Nanobody mutations against a bacterial MerR family regulator

A tyrosine on one helix of the target, a bacterial MerR family transcriptional regulator, stood at the centre of the modelled binding site. Its ring offered a packing surface and its hydroxyl a hydrogen-bonding partner, and both CDR2 and CDR3 of the starting nanobody reached it. All structures and binding changes described here were computed predictions, not experimental observations.

Target sequence: MDGGAVTKTASEKLYYKIGEIAETLNINTSVLRFWETQFDVLSPSKTRTGHRLYSQYDFEQIKEIYRLLYVQKLTIAGARSRISLKKRDKNRAEADPAELLQGLCHELKELRKLL

Starting nanobody: QVQLVESGGGLVQPGGSLRLSCAASGSDLSKKVIGWYRQAPGKQRELVAHIAKRDIEIYADSVKGRFTISRDNAKNTVYLQMNSLKPEDTAVYYCNERKGKITGPGQYLDDALYSWGQGTQVTVSS

Predicted starting complex, target first:
Amino acid sequence: MDGGAVTKTASEKLYYKIGEIAETLNINTSVLRFWETQFDVLSPSKTRTGHRLYSQYDFEQIKEIYRLLYVQKLTIAGARSRISLKKRDKNRAEADPAELLQGLCHELKELRKLL
Amino acid sequence: QVQLVESGGGLVQPGGSLRLSCAASGSDLSKKVIGWYRQAPGKQRELVAHIAKRDIEIYADSVKGRFTISRDNAKNTVYLQMNSLKPEDTAVYYCNERKGKITGPGQYLDDALYSWGQGTQVTVSS
Repeated sequence: MDGGAVTKTASEKLYYKIGEIAETLNINTSVLRFWETQFDVLSPSKTRTGHRLYSQYDFEQIKEIYRLLYVQKLTIAGARSRISLKKRDKNRAEADPAELLQGLCHELKELRKLL
Repeated sequence: QVQLVESGGGLVQPGGSLRLSCAASGSDLSKKVIGWYRQAPGKQRELVAHIAKRDIEIYADSVKGRFTISRDNAKNTVYLQMNSLKPEDTAVYYCNERKGKITGPGQYLDDALYSWGQGTQVTVSS
């Protein structure tokens, strides 16, 4: 059982299989598996038979990795750095506003020391 | 065998719009990843947009929100709608199709992975 019944009957396209994503982007599944080893944001669930299930969030991360590597032509390290910065900004947006402002003030104080 | 023909280029004022077409013979574009690239004088060719299978659109940062890639399967044609054009968009625009799957790092840089059109000139000047 590959988990397809859960994705098709209960919640429509909540999950994608590795082959669906690979075919959509016309890349080998080995490339996606490699990206999982290189990018922490890719941690798809697995069915009880071991098949990967990618959420819509996972698919969005895969599209962003594709864009950074193939469209923007960054290295793996550059792409990891870009994704890490984006994750930090997202966490900032979800944090308490007062803590966010304190963090910005700290960054500005550190920048002033370098001037 | 495979022939891709771009059209729709021309001279346009800043802020204007153009629609590029990429028509194919010898290949069914509905089953392919199609890209638009551009090359300005003295610069390396850069990817502008891909349209992947199931019409998933992927854009470079420099054109996101201004350019739209689309596909008309009945006409075997891919379009690039370019709005809010800027002088830095001046380039020869090429379409291509990916001949096979990307199987490893860096392979996407190999021009032999693609079939290329002849290009169409877009000039944005006041």

Residues are numbered sequentially along each chain, not by an antibody convention. That tyrosine, target Tyr66, was hydrogen-bonded to binder His50 and Arg98. Nearby, binder Ile102 paired its backbone with the target loop running from Asn26 to Asn28, while framework Asp61 formed a salt bridge with target Arg67.

Design 1. I58L changed a CDR2 isoleucine that lay against target Tyr66 and Arg67. The result was a poorer predicted binder than the starting nanobody, which remained the running best. No reliable pose emerged, so the new contacts were unknown. Leucine has the same volume but branches farther from the backbone, a shape that may have fitted less well among the starting design's other residues.

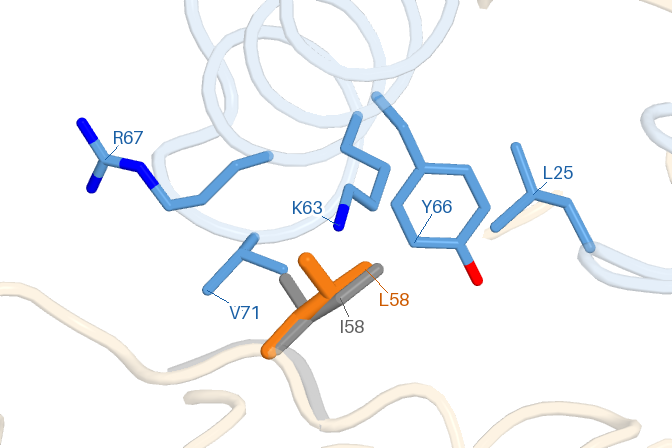
I58L laid onto the earlier pose, with the old side chain gray, the new one orange, and target Leu25, Lys63, Tyr66, Arg67 and Val71 blue. The close-ups each come from a single predicted structure, whose polar contacts are dashed; the text follows the consensus of the predictions, so the two can differ.

Design 2. Y59D replaced a CDR2 tyrosine that only grazed target Arg67 and Val71. The predicted effect was negative, and the tyrosine stayed. The variant could not be placed on the target with confidence. Such light contacts hardly explained the loss, although the ring may have supported the nanobody's own structure in a way a small, charged aspartate could not.

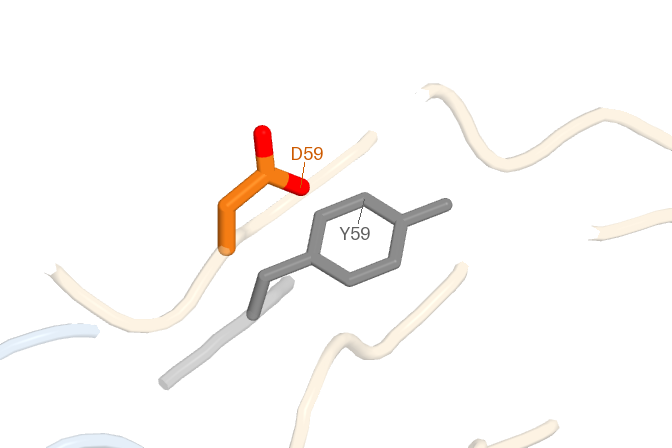
Y59D, with no target residue near enough to be drawn.

Design 3. K53S shortened a CDR2 lysine that rested on target Glu23 and Thr24 and shared a backbone hydrogen bond with the latter. This mutation was expected to reduce affinity and was dropped. The modelled complex was too uncertain to read. Serine could in principle keep the backbone bond, so the likelier cost was losing a long, positive side chain beside the acidic Glu23.

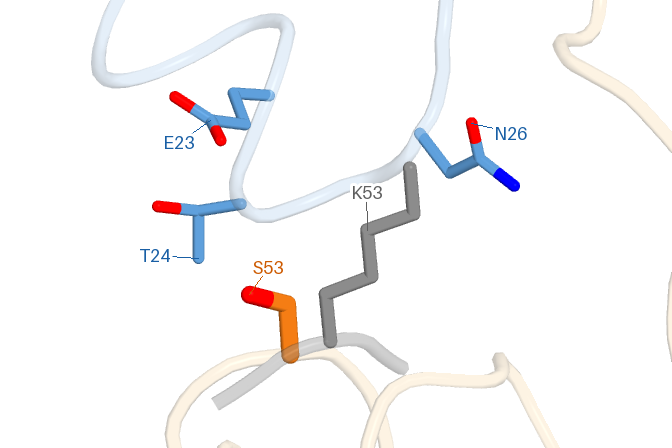
K53S beside target Glu23, Thr24 and Asn26.

Design 4. R54K exchanged a CDR2 arginine whose positive charge sat close to that of target Lys13. It gave a predicted gain and became the running best. The new lysine brushed target Thr24 and no longer showed the close approach to Lys13, while binder Ile56 lost its packing against Thr24. Since the mutation conserved charge, any relief from repulsion probably came from where that charge sat.

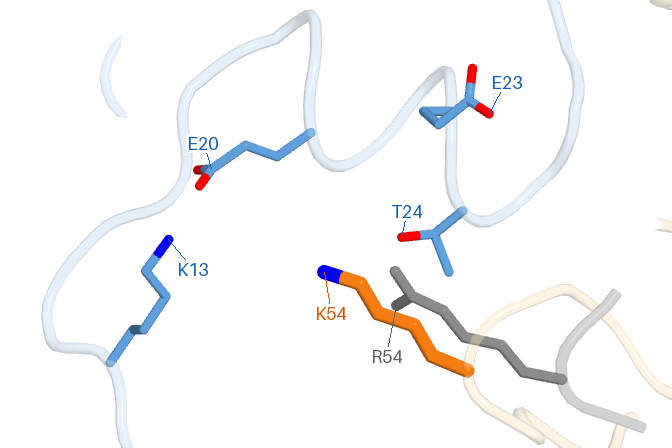
R54K with target Lys13, Glu20, Glu23 and Thr24.

Design 5. D110E lengthened a CDR3 aspartate that had no consistent contact with the target. A predicted loss followed, leaving the running best unchanged. Glutamate found no stable partner on the target either, so the contacts did not explain the result.

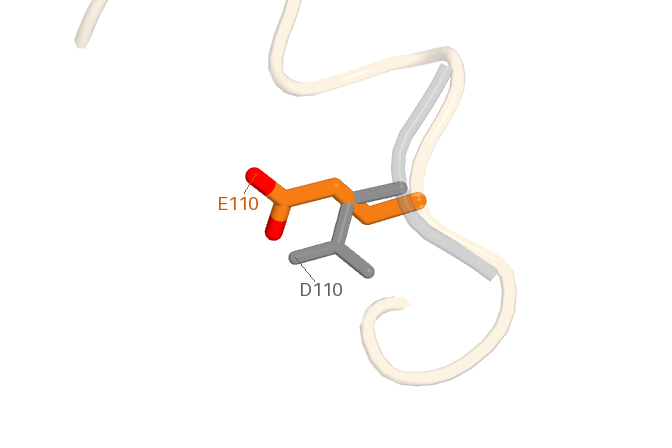
D110E, with no target residue within drawing distance.

Design 6. K101T altered a CDR3 lysine that, in the running best, formed a salt bridge with target Glu23 and lay along Asn26 and Ile27. The design was a poorer predicted binder and was set aside. Threonine hydrogen-bonded to target Asn26 and packed against Asn26, Ile27 and Asn28, but the salt bridge was gone. A short, neutral side chain apparently could not make up for the lysine's reach and charge.

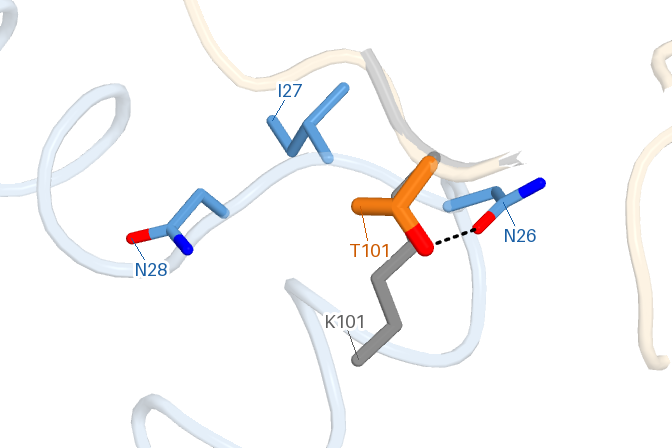
K101T with target Asn26, Ile27 and Asn28, the old binder laid onto the new pose.

Design 7. P105I replaced a CDR3 proline that lightly touched target Phe34. Its predicted effect was negative, so proline was retained. Isoleucine packed more fully against Phe34, but binder Leu109 lost its contact with target Lys73. Proline restricts the backbone, and removing it may have altered the loop's shape at a cost greater than the new packing repaid.

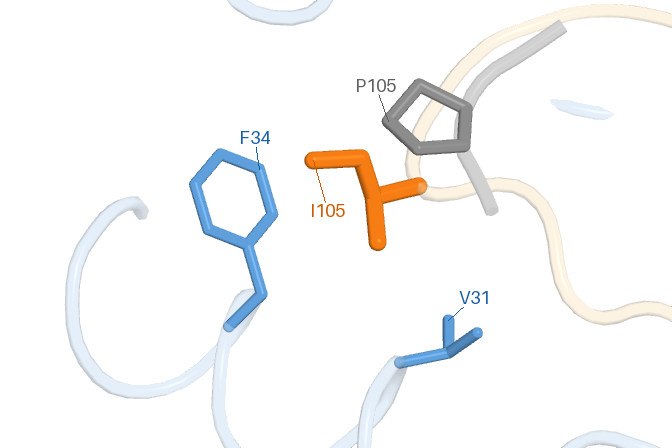
P105I near target Val31 and Phe34.

Design 8. A52L enlarged a CDR2 alanine that only just reached target Thr24 and Leu25. The mutation was expected to enhance affinity, and it joined R54K in the running best. Leucine settled against target Leu25 and Tyr66, and binder Ile56 gained packing against target Phe59. The larger hydrocarbon side chain probably filled hydrophobic space that alanine had left open beside the central tyrosine.

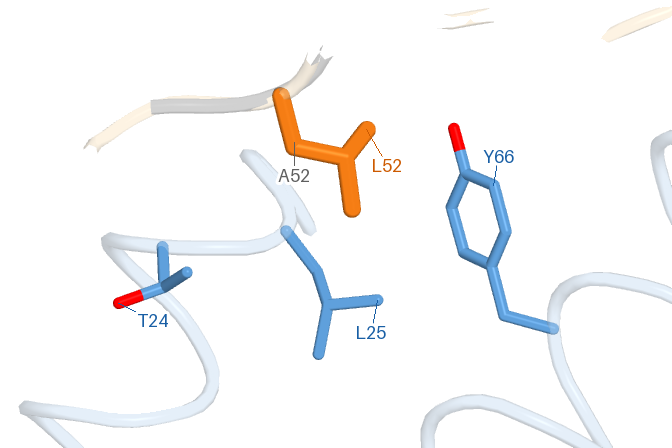
A52L with target Thr24, Leu25 and Tyr66, the old binder superimposed on the new pose.

Design 9. L52R put arginine in place of that leucine, which lay against target Leu25 and Tyr66. The predicted loss was large, and leucine was kept. No dependable pose was obtained. Burying a charge without a partner is costly, so the order of leucine over alanine, with arginine far behind leucine, suggested a nonpolar recess of limited size.

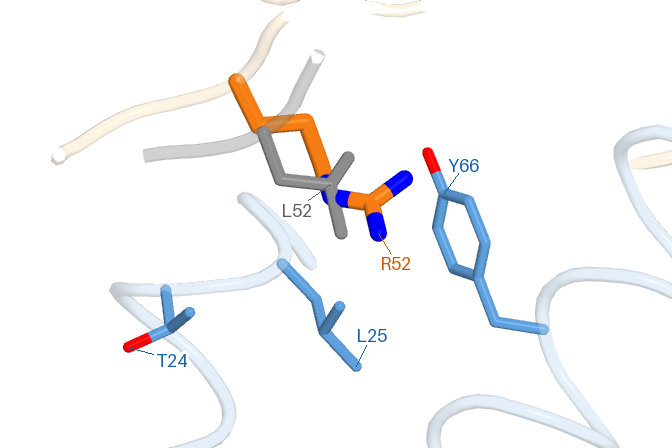
L52R beside target Thr24, Leu25 and Tyr66.

Design 10. G100D added an acidic side chain at a CDR3 glycine whose backbone hydrogen-bonded to target Asn26. Predicted binding was essentially unchanged, and the running best kept its glycine. Aspartate made only glancing contact with Asn26, without the backbone bond. That bond therefore seemed to contribute little by itself.

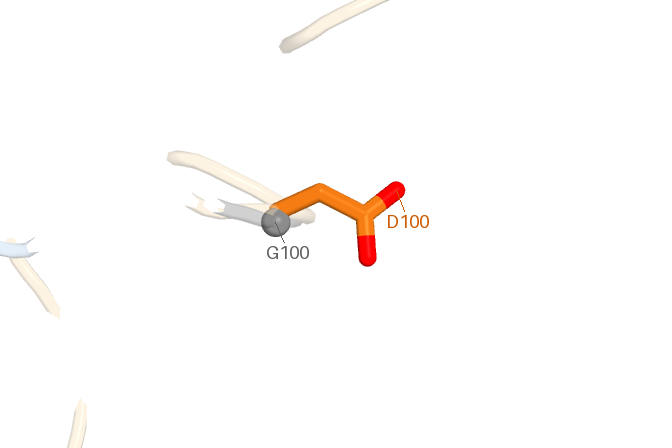
G100D, with no target residue close enough to appear.

Design 11. T103V swapped the hydroxyl of a CDR3 threonine, which rested against target Asn28, for a methyl group. The predicted effect was neutral, and the mutation was not carried forward. Valine, nearly identical in shape, kept the same contact, suggesting that the hydroxyl had done little for the interface.

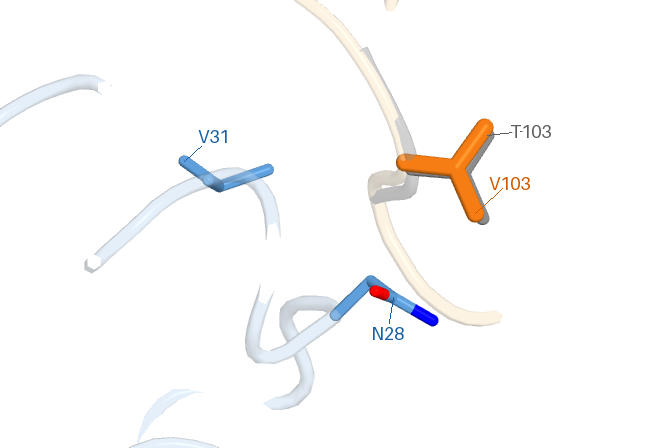
T103V next to target Asn28 and Val31.

Design 12. G100M placed methionine at the CDR3 glycine that bonded through its backbone to target Asn26. This made a poorer predicted binder, and glycine again stayed. Methionine merely skimmed Asn26 and lacked the backbone bond, but aspartate had done the same without penalty. The contacts did not distinguish the two; perhaps a long, nonpolar side chain with little to pack against was harder to accommodate.

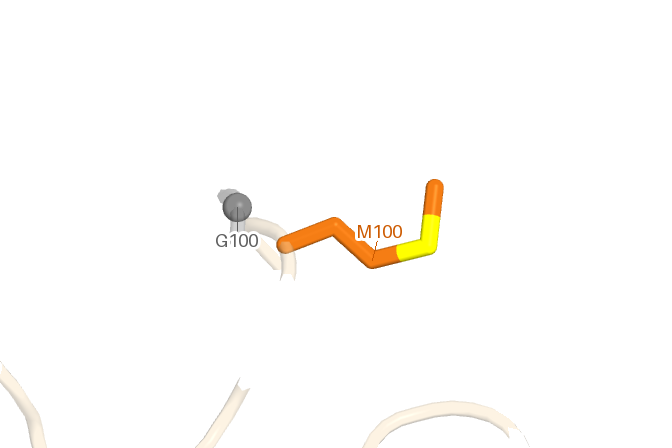
G100M, with no target residue in drawing range.

Design 13. I102F/T103Q changed neighbouring CDR3 residues. Binder Ile102 had paired its backbone with target Asn26 and Asn28 and packed against Ile27 and Tyr70, while binder Thr103 had leaned on Asn28. Together the mutations were expected to reduce affinity sharply, and neither was kept. Phenylalanine preserved the backbone pairing and the Tyr70 contact but lost Ile27. Glutamine packed against and hydrogen-bonded to Asn28, and binder Lys101 regained its salt bridge with target Glu23, which had lapsed in the running best. A flat ring fitting poorly in place of a branched side chain was a plausible cause, but neither mutation was tested alone.

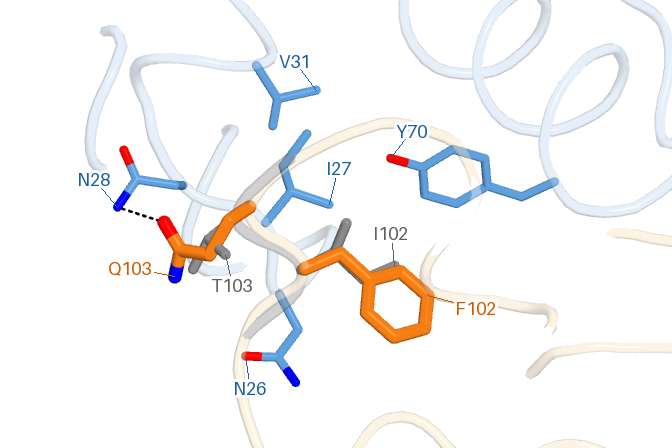
I102F/T103Q with target Asn26, Ile27, Asn28, Val31 and Tyr70.

Design 14. I58L/T103G combined a change at the CDR2 isoleucine lying against target Tyr66 and Arg67 with removal of the CDR3 side chain touching target Asn28. The pair produced a better predicted binder and entered the running best. Leucine kept the isoleucine's partners, and glycine lightly touched target Asn28, Ser30 and Val31. Binder Lys101 recovered its salt bridge with target Glu23, while target Asn26 lost its packing with binder Lys53 and its bond to the backbone of binder Gly100. Glycine may have let CDR3 settle differently. However, although I58L alone had been a predicted loss, R54K and A52L had since changed its surroundings, so neither new mutation could take the credit.

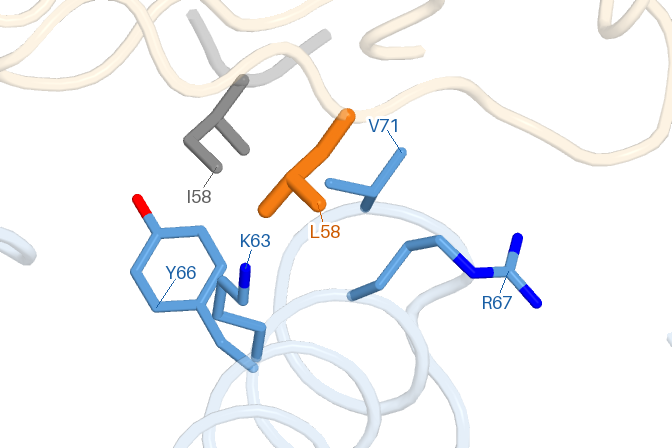
I58L, from the I58L/T103G pair, with target Lys63, Tyr66, Arg67 and Val71.

Design 15. P105S replaced the CDR3 proline, which by then sat against target Leu108 and Leu111. The outcome was a predicted loss, and the proline remained. Serine made no lasting target contact. Binder Gly100 recovered its backbone bond to target Asn26, but binder Tyr108 lost its hold on target Leu69 and Tyr70, and framework Arg45 lost its backbone hydrogen bond with target Lys73. As with isoleucine here, contacts failed farther along the loop, suggesting that proline helped to hold CDR3 in shape.

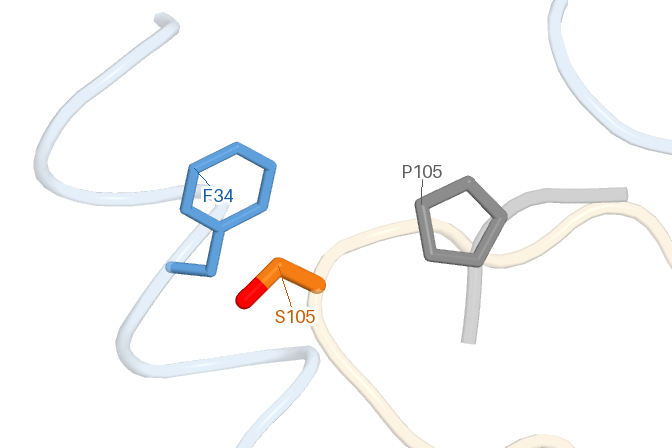
P105S with target Phe34, the old binder overlaid on the new pose.

The overall best was design 14, carrying A52L/R54K/I58L/T103G. It was a far better predicted binder than the starting nanobody, although its interface was modelled with only moderate confidence.

Final nanobody: QVQLVESGGGLVQPGGSLRLSCAASGSDLSKKVIGWYRQAPGKQRELVAHILKKDIELYADSVKGRFTISRDNAKNTVYLQMNSLKPEDTAVYYCNERKGKIGGPGQYLDDALYSWGQGTQVTVSS

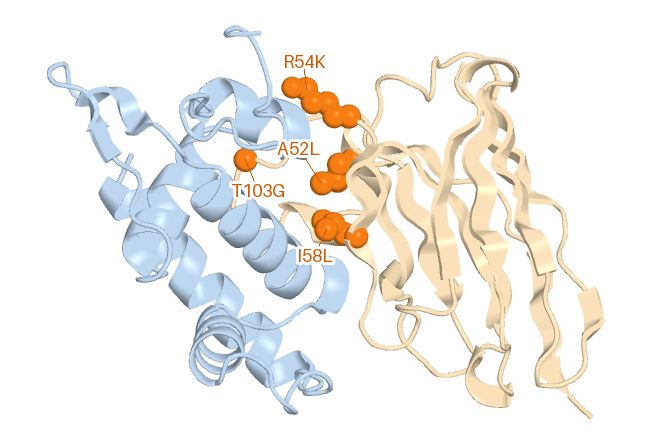
The whole final complex, with the target pale blue, the binder pale orange and the side chains that differ from the start as orange spheres.

The predictions favored a binder that surrounded target Tyr66 with nonpolar packing and hydrogen bonds. Binder position 52 did best with a medium-sized hydrophobic side chain, leucine, reaching target Leu25 and Tyr66. Position 58 held a branched hydrocarbon against target Tyr66 and Arg67, with leucine favored only in the final combination. Binder His50 and Arg98 supplied the hydrogen bonds, and Asp61 paired with target Arg67 and Arg82, although none of these was varied. Near target Glu23, the predictions preferred long, positive lysines at binder positions 53 and 101, and near target Lys13 they preferred lysine to arginine at position 54.

Along the target's Asn26 to Asn28 loop, the favored CDR3 kept Ile102 for backbone pairing and packing against target Ile27 and Tyr70, a small residue at 103, and proline at 105. The changes to avoid, by these predictions, were arginine at 52, short polar replacements for Lys53 or Lys101, methionine at 100, added bulk at 102 and 103 together, and removal of Pro105. Binder Tyr59 and Asp110 were also better kept, since each replacement tried lowered predicted binding even though the original residue had scarcely met the target.